# Mutating a minibinder against a polyketide cyclase

The surface covered by this 65-residue minibinder lies on a polyketide cyclase from Actinomycetes. One side is helical and largely nonpolar, presenting proline, tryptophan, leucine and isoleucine. Beside it run strands and loops that carry small side chains, a glutamine and a cluster of positive charges.

Target sequence: MKRAFEVSTVIDRPIAEVWRELTDWERAPRWMKGVESMHADPGTEVGATLAFRARGKTRESHISALEPGRSLTLISEQGSVTARYSYLLEAAGDRTRARLTADVEVRGFPWTLLGPLIRTAMRRTDSRQLADFRTVISRERLP

Starting binder sequence: SKFKKLKKSGEYNPDGLSNEELIKLIIDQVEYLMNLIKSGKASKKEIKEAAEDLWELIEDFVESL

Predicted complex (target, then binder):
């Protein structure tokens, strides 16, 4: 896979709170651009399907890796394109350092020619997602 | 190209288009652009317009990914 983007931020919340909000799929529309609803089946575990509705369509992502309280990897496929989004949380005292990386694999002609365009489009579409998450979680009183 | 015809008729709607249909439009647009370049007879304007159409399709593809 080739890197589309990597972003980091510091969130003024303990890591347990950040992890709870990150994996509260029904609240994902508050910070995921264009997502109307989301749920995990059967739950937040490796192999689970994240079904979500965006732009009037039902779409899927899959949890391919998980370290509870620390990291989460999502895989999406469409045609000959695979996208991987990896979230990593690290405690920094009472705060959390969060990282999001996005990687793309493109297979077969003519899709391999489109790799740079796809990565650029992903960066333009999704590189602000982590900052949006920080903004939302910072404004809310979590239970 | 099929995409250009859909745009001119006003029938292109990325929200109503299936993933399979979008993929087919992208493949058609790539083939169209490659054939323009290989002909050696296409103007810079024609090539630029075909590339801009491909970019529009790629943006829609990423938003559906």
């Amino acid at each position: 896979m080739k890197r589309a983007f990597e972003v980091s931020t510091v969130i003024d919340r303990p890591i347990a709170e950040v992890w709870r909000e990150l994996t509260d799929w029904e609240r994902a529309p508050r910070w995921m651009k264009g997502v109307e609803s989301m749920h995990a089946d059967p739950g937040t575990e490796v192999g689970a399907t994240l079904a979500f509705r965006a732009r009037g369509k039902t779409r899927e992502s899959h949890i391919s890796a998980l370290e509870p309280g620390r990291s989460l990897t999502l895989i999406s496929e469409q045609g000959s394109v695979t996208a991987r989004y990896s979230y990593l949380l690290e405690a920094a005292g009472d705060r959390t350092r969060a990282r999001l990386t996005a990687d793309v694999e493109v297979r077969g002609f003519p899709w391999t020619l489109l790799g740079p365009l796809i990565r650029t489009a992903m960066r333009r579409t999704d590189s602000r997602q982590l900052a949006d998450f920080r903004t939302v979680i910072s404004r809310e009183r979590l239970p | 190209s099929k995409f250009k015809k859909l745009k001119k008729s006003g029938e292109y709607n990325p929200d109503g288009l299936s993933n399979e249909e979008l993929i087919k439009l992208i493949i058609d647009q790539v083939e169209y652009l490659m054939n323009l370049i290989k002909s050696g007879k296409a103007s810079k304007k024609e090539i630029k317009e075909a590339a801009e159409d491909l970019w529009e399709l790629i943006e829609d593809f990423v938003e559906s990914l």

The binder's second and third helices lie against the target's helical stretch from Pro110 to Arg124. Its C-terminus reaches the target strands around Gln78, while the loop before its second helix meets target Arg55 and Lys57.

All structures and effects on binding described here are computed, not measured. Each mutant is compared with the parent sequence, meaning the best design up to that point.

## Serine 64 to aspartate and leucine 65 to phenylalanine

In the starting binder, Ser64 hydrogen-bonds to target Gln78 and makes a backbone hydrogen bond with target Arg59. The terminal Leu65 rests on target Gln78 and Ala83. With both replaced, the modelled interaction gets much stronger, and this mutant becomes the parent sequence.

Asp64 keeps the backbone bond and forms salt bridges with target Arg55 and Lys57. Phe65 spreads across target Ser76, Glu77, Gln78, Val81, Ala83 and Met122, and binder Phe61 gains a backbone hydrogen bond to Gln78. Complementary charge and fuller packing may both help, although this mutant cannot separate them.

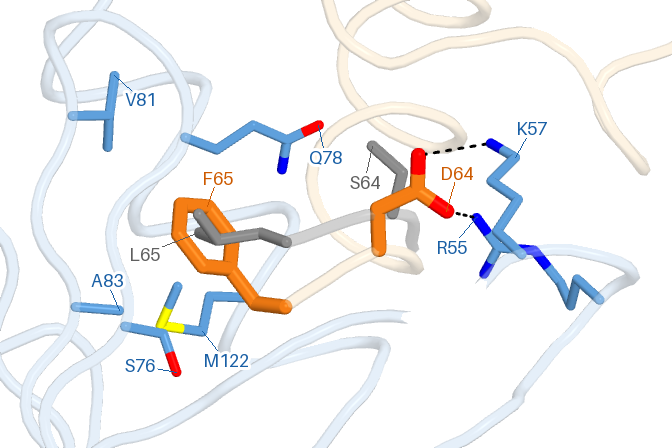
Leucine 65 to phenylalanine and serine 64 to aspartate, with old side chains gray, new ones orange, and target residues including Arg55, Lys57, Gln78 and Met122 blue. Throughout, dashed lines are the polar contacts of just the one model drawn; the discussion ignores those that don't recur across predictions.

## Valine 30 to arginine and phenylalanine 61 to alanine

Val30, in the binder's second helix, touches target Pro110 and Leu114; Phe61, in the third, touches target Gln78, Val81 and Trp111. The calculation strongly disfavors this pair and finds no reliable binding position. A charge on a nonpolar patch, a cavity left by the ring, or both could be responsible.

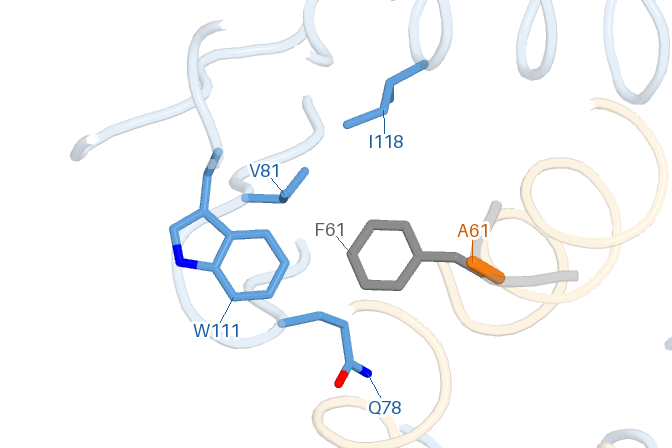
Phenylalanine 61 to alanine, beside target Gln78, Val81, Trp111 and Ile118.

## Aspartate 15 to asparagine

Asp15, in the binder's loop, only grazes target Arg55. Removing its charge leaves predicted binding about the same, so the parent sequence stays. Asn15 lies against Arg55, suggesting that a neutral side chain serves equally well here.

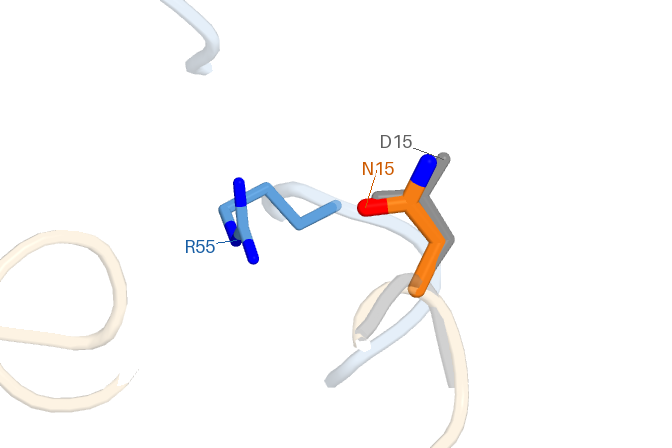
Aspartate 15 to asparagine, next to target Arg55.

## Valine 30 to methionine and phenylalanine 61 to tyrosine

These mutations enlarge binder Val30, on target Pro110 and Leu114, and binder Phe61, among target Gln78, Val81 and Trp111. The combination is computed to be highly unfavorable.

Both residues keep their partners, and Tyr61 adds a hydrogen bond to the Gln78 backbone. However, binder Ile27, Met34 and Leu54 lose contact with target Pro110, Phe109 and Leu117, respectively. Extra bulk at either position may keep the helices from seating closely.

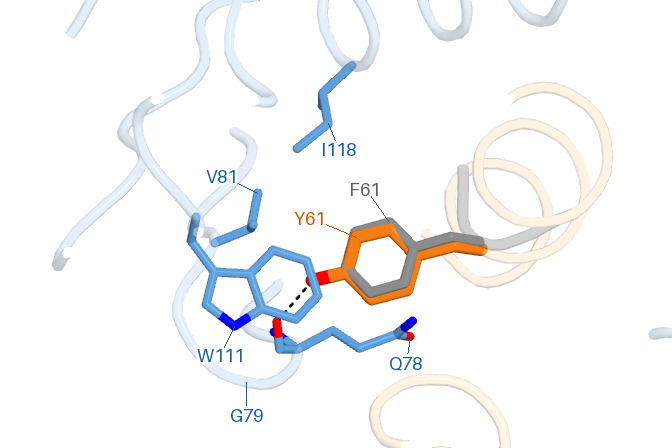
Phenylalanine 61 to tyrosine, among target Gln78, Gly79, Val81 and Trp111.

## Isoleucine 58 to valine

Ile58, in the binder's third helix, sits against target Leu117 and Ile118. Shortening it by one carbon is predicted to weaken binding. Val58 reaches the same residues but probably fills the space less well. Elsewhere, binder Glu59 gains a salt bridge to target Arg124, while binder Gly16 loses a backbone hydrogen bond with target Arg55.

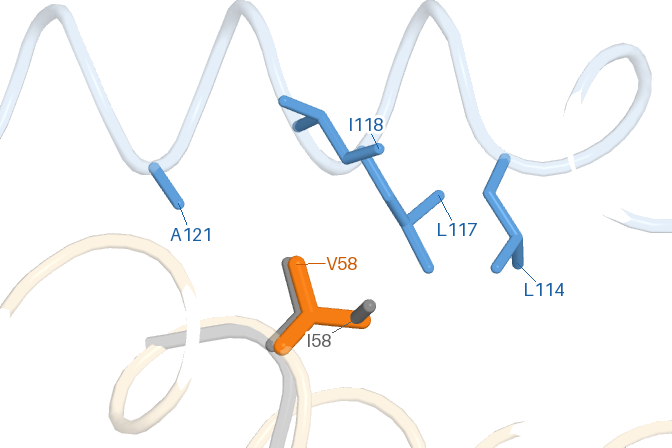
Isoleucine 58 to valine, facing target Leu114, Leu117, Ile118 and Ala121.

## Phenylalanine 65 to asparagine

Binder Phe65 spans the target's strands and Met122. With asparagine in its place, the modelled interaction gets much weaker, and the binder can no longer be placed with confidence. A small polar amide is presumably a poor substitute for a ring that covers target Val81, Ala83 and Met122.

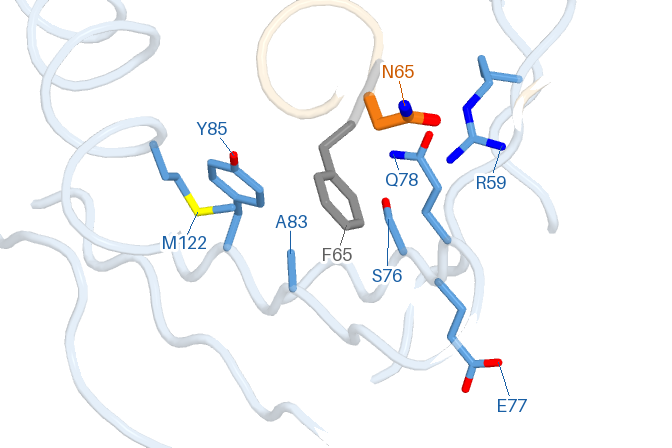
Phenylalanine 65 to asparagine, overlaid on the parent's pose near target Gln78, Ala83, Tyr85 and Met122.

## Asparagine 19 to aspartate and phenylalanine 65 to leucine

Asn19, in the binder's second helix, touches target Gln78, which is also part of the patch under binder Phe65. This double mutant is disfavored by the calculation.

Asp19 still touches Gln78. Leu65 makes a backbone hydrogen bond to target Ser76 but misses Val81 and Met122, and binder Phe61 loses its backbone bond to Gln78. Reduced packing is a plausible cause, though the new charge may contribute.

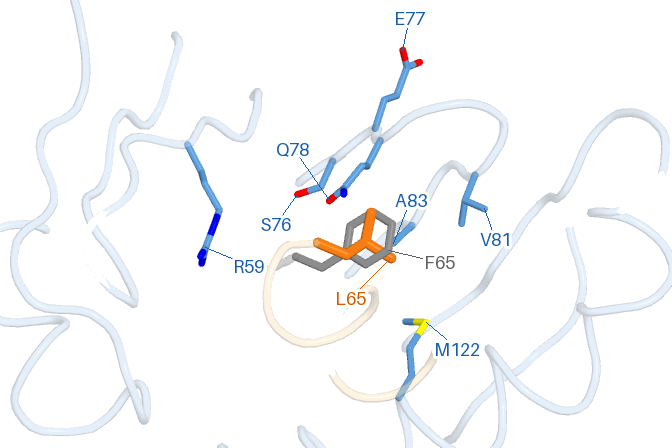
Phenylalanine 65 to leucine, with target Ser76, Gln78, Val81 and Met122.

## Asparagine 19 to serine and phenylalanine 65 to leucine

The same two binder residues, both in contact with target Gln78, now become serine and leucine. Predicted binding weakens. Ser19 stays against Gln78, while Leu65 touches only target Gln78 and Val81. The shared leucine is the likelier cause in both mutants, but neither isolates it.

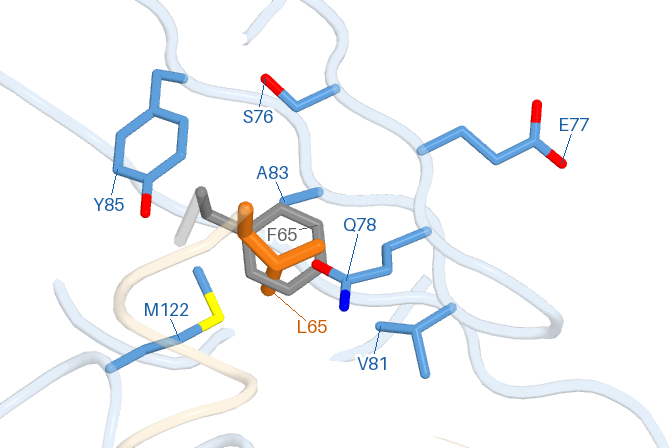
Phenylalanine 65 to leucine, near target Gln78, Val81, Ala83 and Tyr85.

## Glutamate 63 to lysine and phenylalanine 65 to leucine

Binder Glu63 forms a salt bridge with target Arg55, close to where Phe65 covers the strands. Reversing that charge and replacing the ring is computed to be unfavorable. Lys63 touches Arg55 without the salt bridge, and Leu65 again falls short of target Met122. That recurring loss suggests that the reach of the ring matters.

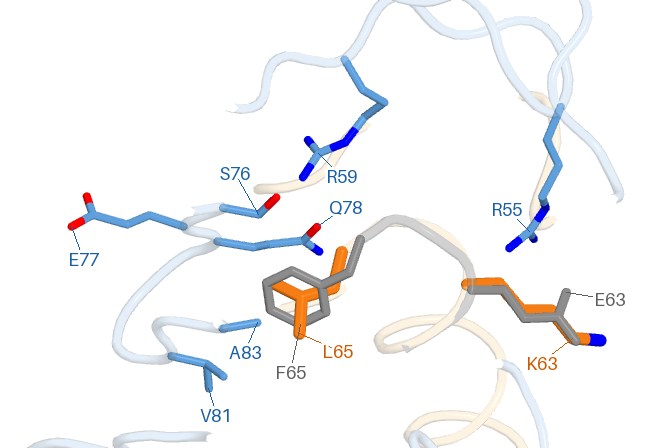
Phenylalanine 65 to leucine and glutamate 63 to lysine, with target Arg55, Arg59, Gln78 and Ala83.

## Asparagine 19 to tyrosine

Here binder Asn19, resting on target Gln78, is changed alone. Tyrosine is predicted to weaken binding greatly. It still touches Gln78, but backbone hydrogen bonds disappear between binder Gly16 and target Arg55, and between binder Phe61 and target Gln78. The rigid ring may shift its neighbors, although milder setbacks show the same losses, so the contacts do not fully explain the effect.

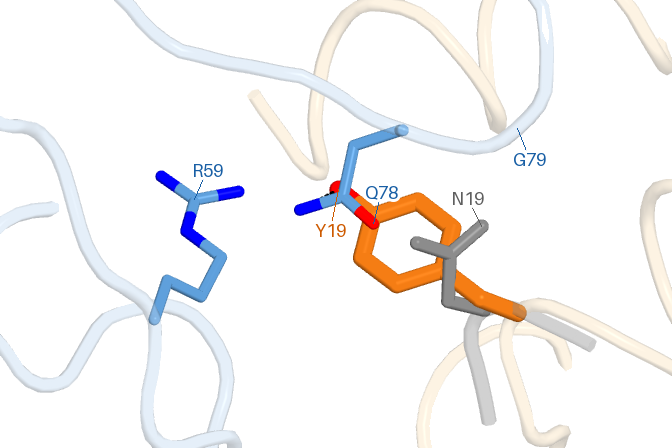
Asparagine 19 to tyrosine, beside target Arg59, Gln78 and Gly79.

## Phenylalanine 65 to arginine

This mutation puts a positive charge where binder Phe65 meets target Val81, Ala83 and Met122. The calculation strongly disfavors it and yields no dependable arrangement of the complex. Arginine probably suits neither these nonpolar residues nor the target's basic cluster nearby.

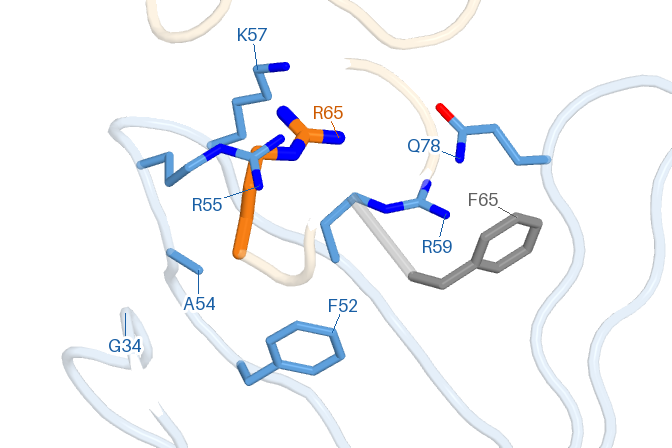
Phenylalanine 65 to arginine, overlaid on the parent's pose near target Phe52, Arg55, Lys57 and Arg59.

## Isoleucine 58 to lysine and phenylalanine 65 to valine

Binder Ile58 lies on target Leu117 and Ile118, and binder Phe65 on the adjoining strands. When both are replaced, the modelled interaction gets far weaker and the binder's position becomes uncertain. Burying a charge or shrinking the terminal side chain could each account for this.

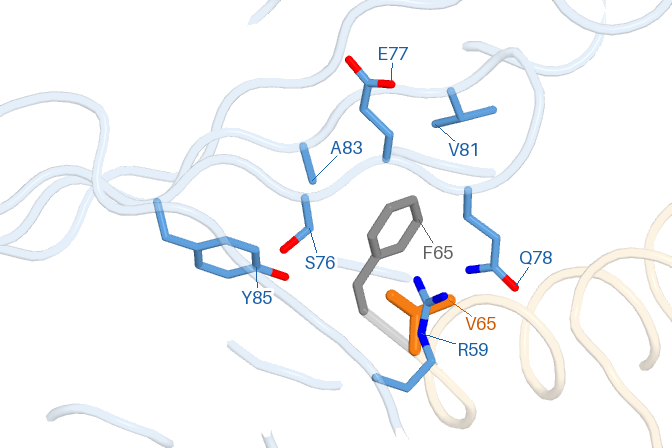
Phenylalanine 65 to valine, overlaid on the parent's pose near target Ser76, Gln78, Val81 and Ala83.

## Glutamate 59 to serine

Glu59, in the binder's third helix, makes only glancing contact with target Ala121 and Arg124. Serine is computed to be about neutral and is not carried forward. It just brushes Ala121, consistent with a peripheral position that contributes little.

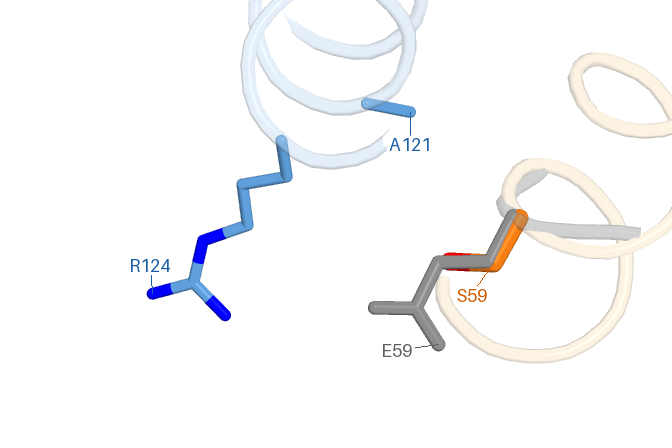
Glutamate 59 to serine, near target Ala121 and Arg124.

## Leucine 17 to valine and isoleucine 27 to glutamate

Leu17, in the binder's loop, makes a backbone hydrogen bond to target Lys57, and Ile27, in the second helix, touches target Pro110. The pair is predicted to strengthen binding, and both mutations enter the parent sequence.

Val17 keeps the backbone bond. Glu27 lies against target Trp111 and hydrogen-bonds to it, plausibly through the indole NH. This may outweigh the contacts that binder Phe65 loses with target Ser76 and Glu77, but neither mutation is tested alone.

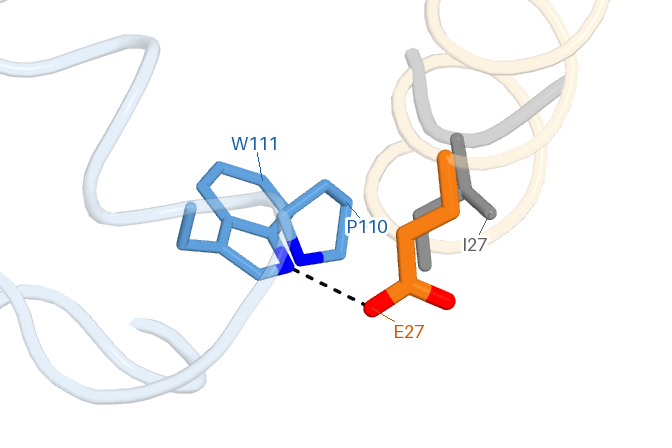
Isoleucine 27 to glutamate, beside target Pro110 and Trp111.

## Asparagine 19 to arginine and glutamate 63 to lysine

In the new parent sequence, Asn19 scarcely reaches target Gln78, while Glu63 touches target Arg55 and makes a backbone hydrogen bond with target Arg59. The modelled interaction hardly changes, and the pair is not kept.

Arg19 settles against Gln78, and Lys63 stays on Arg55 without the backbone bond. Unless their effects cancel, both positions seem to tolerate a long, flexible, positive side chain.

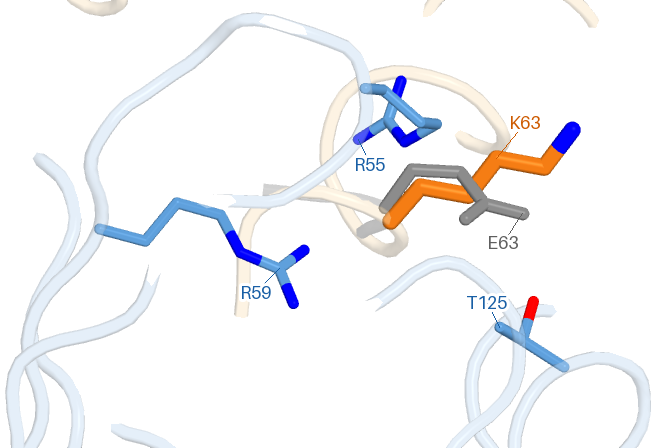
Glutamate 63 to lysine, with target Arg55, Arg59 and Thr125.

## Isoleucine 58 to serine

Binder Ile58, against target Leu117 and Ile118, becomes small and polar. The computed effect is very unfavorable. Ser58 retains Leu117 but loses Ile118. Taken with the milder cost of valine, this suggests that the penalty grows as nonpolar bulk is removed.

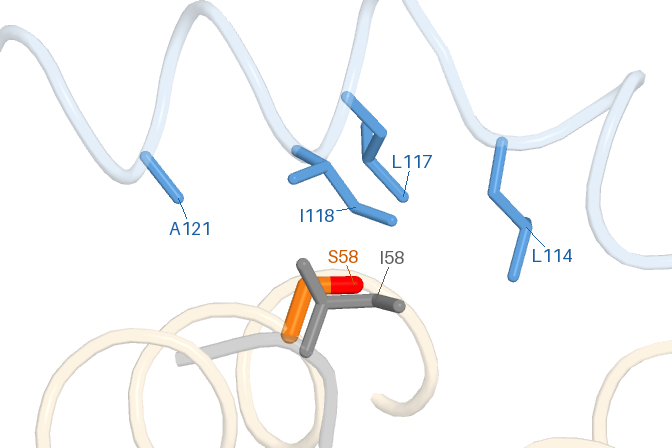
Isoleucine 58 to serine, facing target Leu114, Leu117, Ile118 and Ala121.

## Glutamate 63 to glutamine and aspartate 64 to glutamate

Binder Glu63 contacts target Arg55 and Arg59, and binder Asp64 forms salt bridges with both and with target Lys57. The calculation shows no clear preference, so the parent sequence stands. Gln63 hydrogen-bonds to target Thr125, and Glu64 preserves the salt bridges, which may be why so little changes.

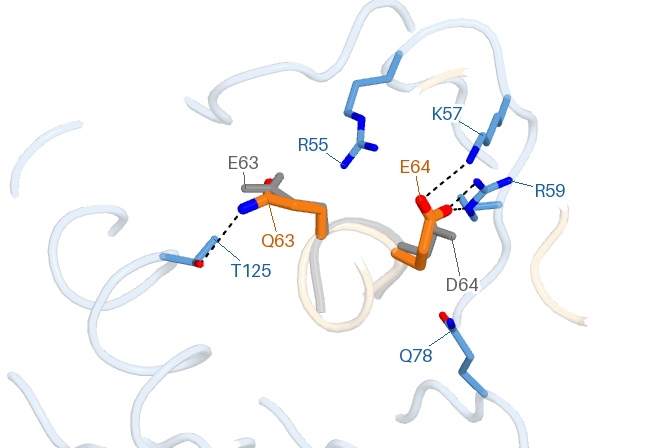
Aspartate 64 to glutamate and glutamate 63 to glutamine, with target Arg55, Lys57, Arg59 and Thr125.

## Asparagine 19 to serine

Binder Asn19, in marginal contact with target Gln78, becomes serine, this time with Phe65 in place. The mutation is favored by the calculation and joins the parent sequence.

Ser19 sits against Gln78 and hydrogen-bonds to it, so the short hydroxyl side chain probably fits this gap better. Binder Pro14 also gains a backbone hydrogen bond to target Arg55, and Phe65 regains target Ser76. Leucine at position 65 may have masked this benefit earlier, although positions 17 and 27 also differed then.

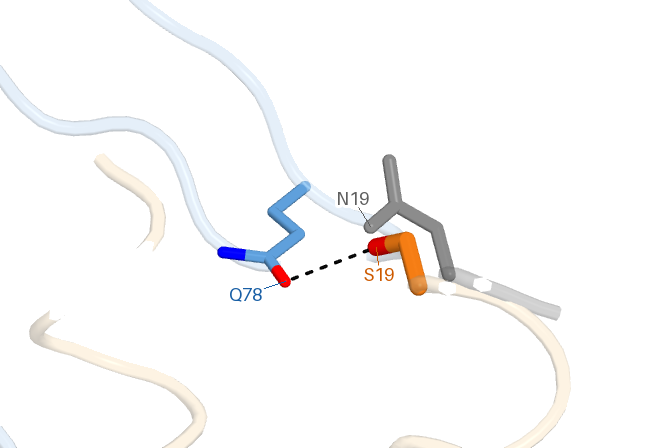
Asparagine 19 to serine, next to target Gln78.

## Aspartate 15 to tyrosine

Binder Asp15 now forms a salt bridge with target Arg55. With tyrosine there, predicted binding is essentially unchanged, and aspartate is retained. Tyr15 lies against Arg55, perhaps compensating for the loss of both the salt bridge and the backbone bond from binder Pro14 to that arginine.

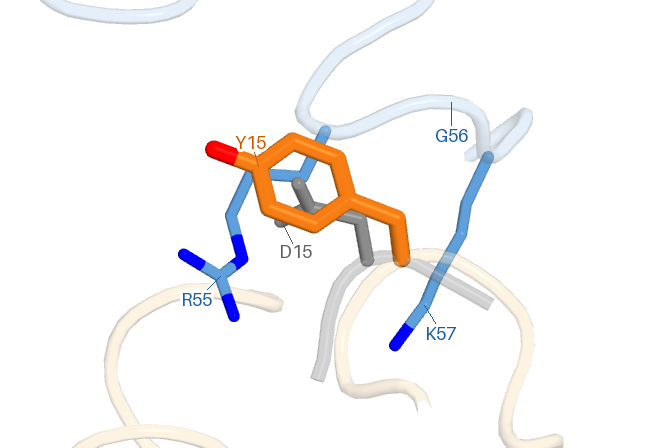
Aspartate 15 to tyrosine, beside target Arg55, Gly56 and Lys57.

## The resulting binder and what the target favors

The best design overall combines leucine 17 to valine, asparagine 19 to serine, isoleucine 27 to glutamate, serine 64 to aspartate and leucine 65 to phenylalanine. Its interface is predicted with confidence, and its modelled interaction is far stronger than that of the starting binder.

Final binder sequence: SKFKKLKKSGEYNPDGVSSEELIKLIEDQVEYLMNLIKSGKASKKEIKEAAEDLWELIEDFVEDF

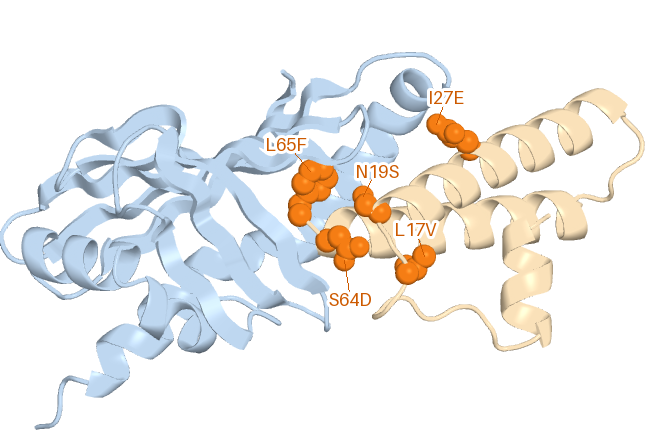
The final complex, with the target pale blue, the binder pale orange and the side chains that differ from the start as orange spheres.

The predictions favor a closely fitted nonpolar core. The clearest preferences are for phenylalanine at binder position 65, reaching from the target's strands to Met122, and isoleucine at 58, against target Leu117 and Ile118. Binder Val30 and Phe61 are preferred to the alternatives tried, though they are only changed together. Binder Trp55 and Val62 also cover the target's helical face but remain untested.

Around this core, the calculations favor serine at binder position 19 to hydrogen-bond with target Gln78. As parts of paired mutations, they also favor an acidic residue at 64, facing target Arg55, Lys57 and Arg59, and glutamate at 27, beside target Trp111. Binder positions 15, 59 and 63 appear tolerant. The changes to avoid, by these predictions, are a smaller or polar residue at 58, a nonaromatic residue at 65, tyrosine at 19, and added bulk at 30 and 61 together.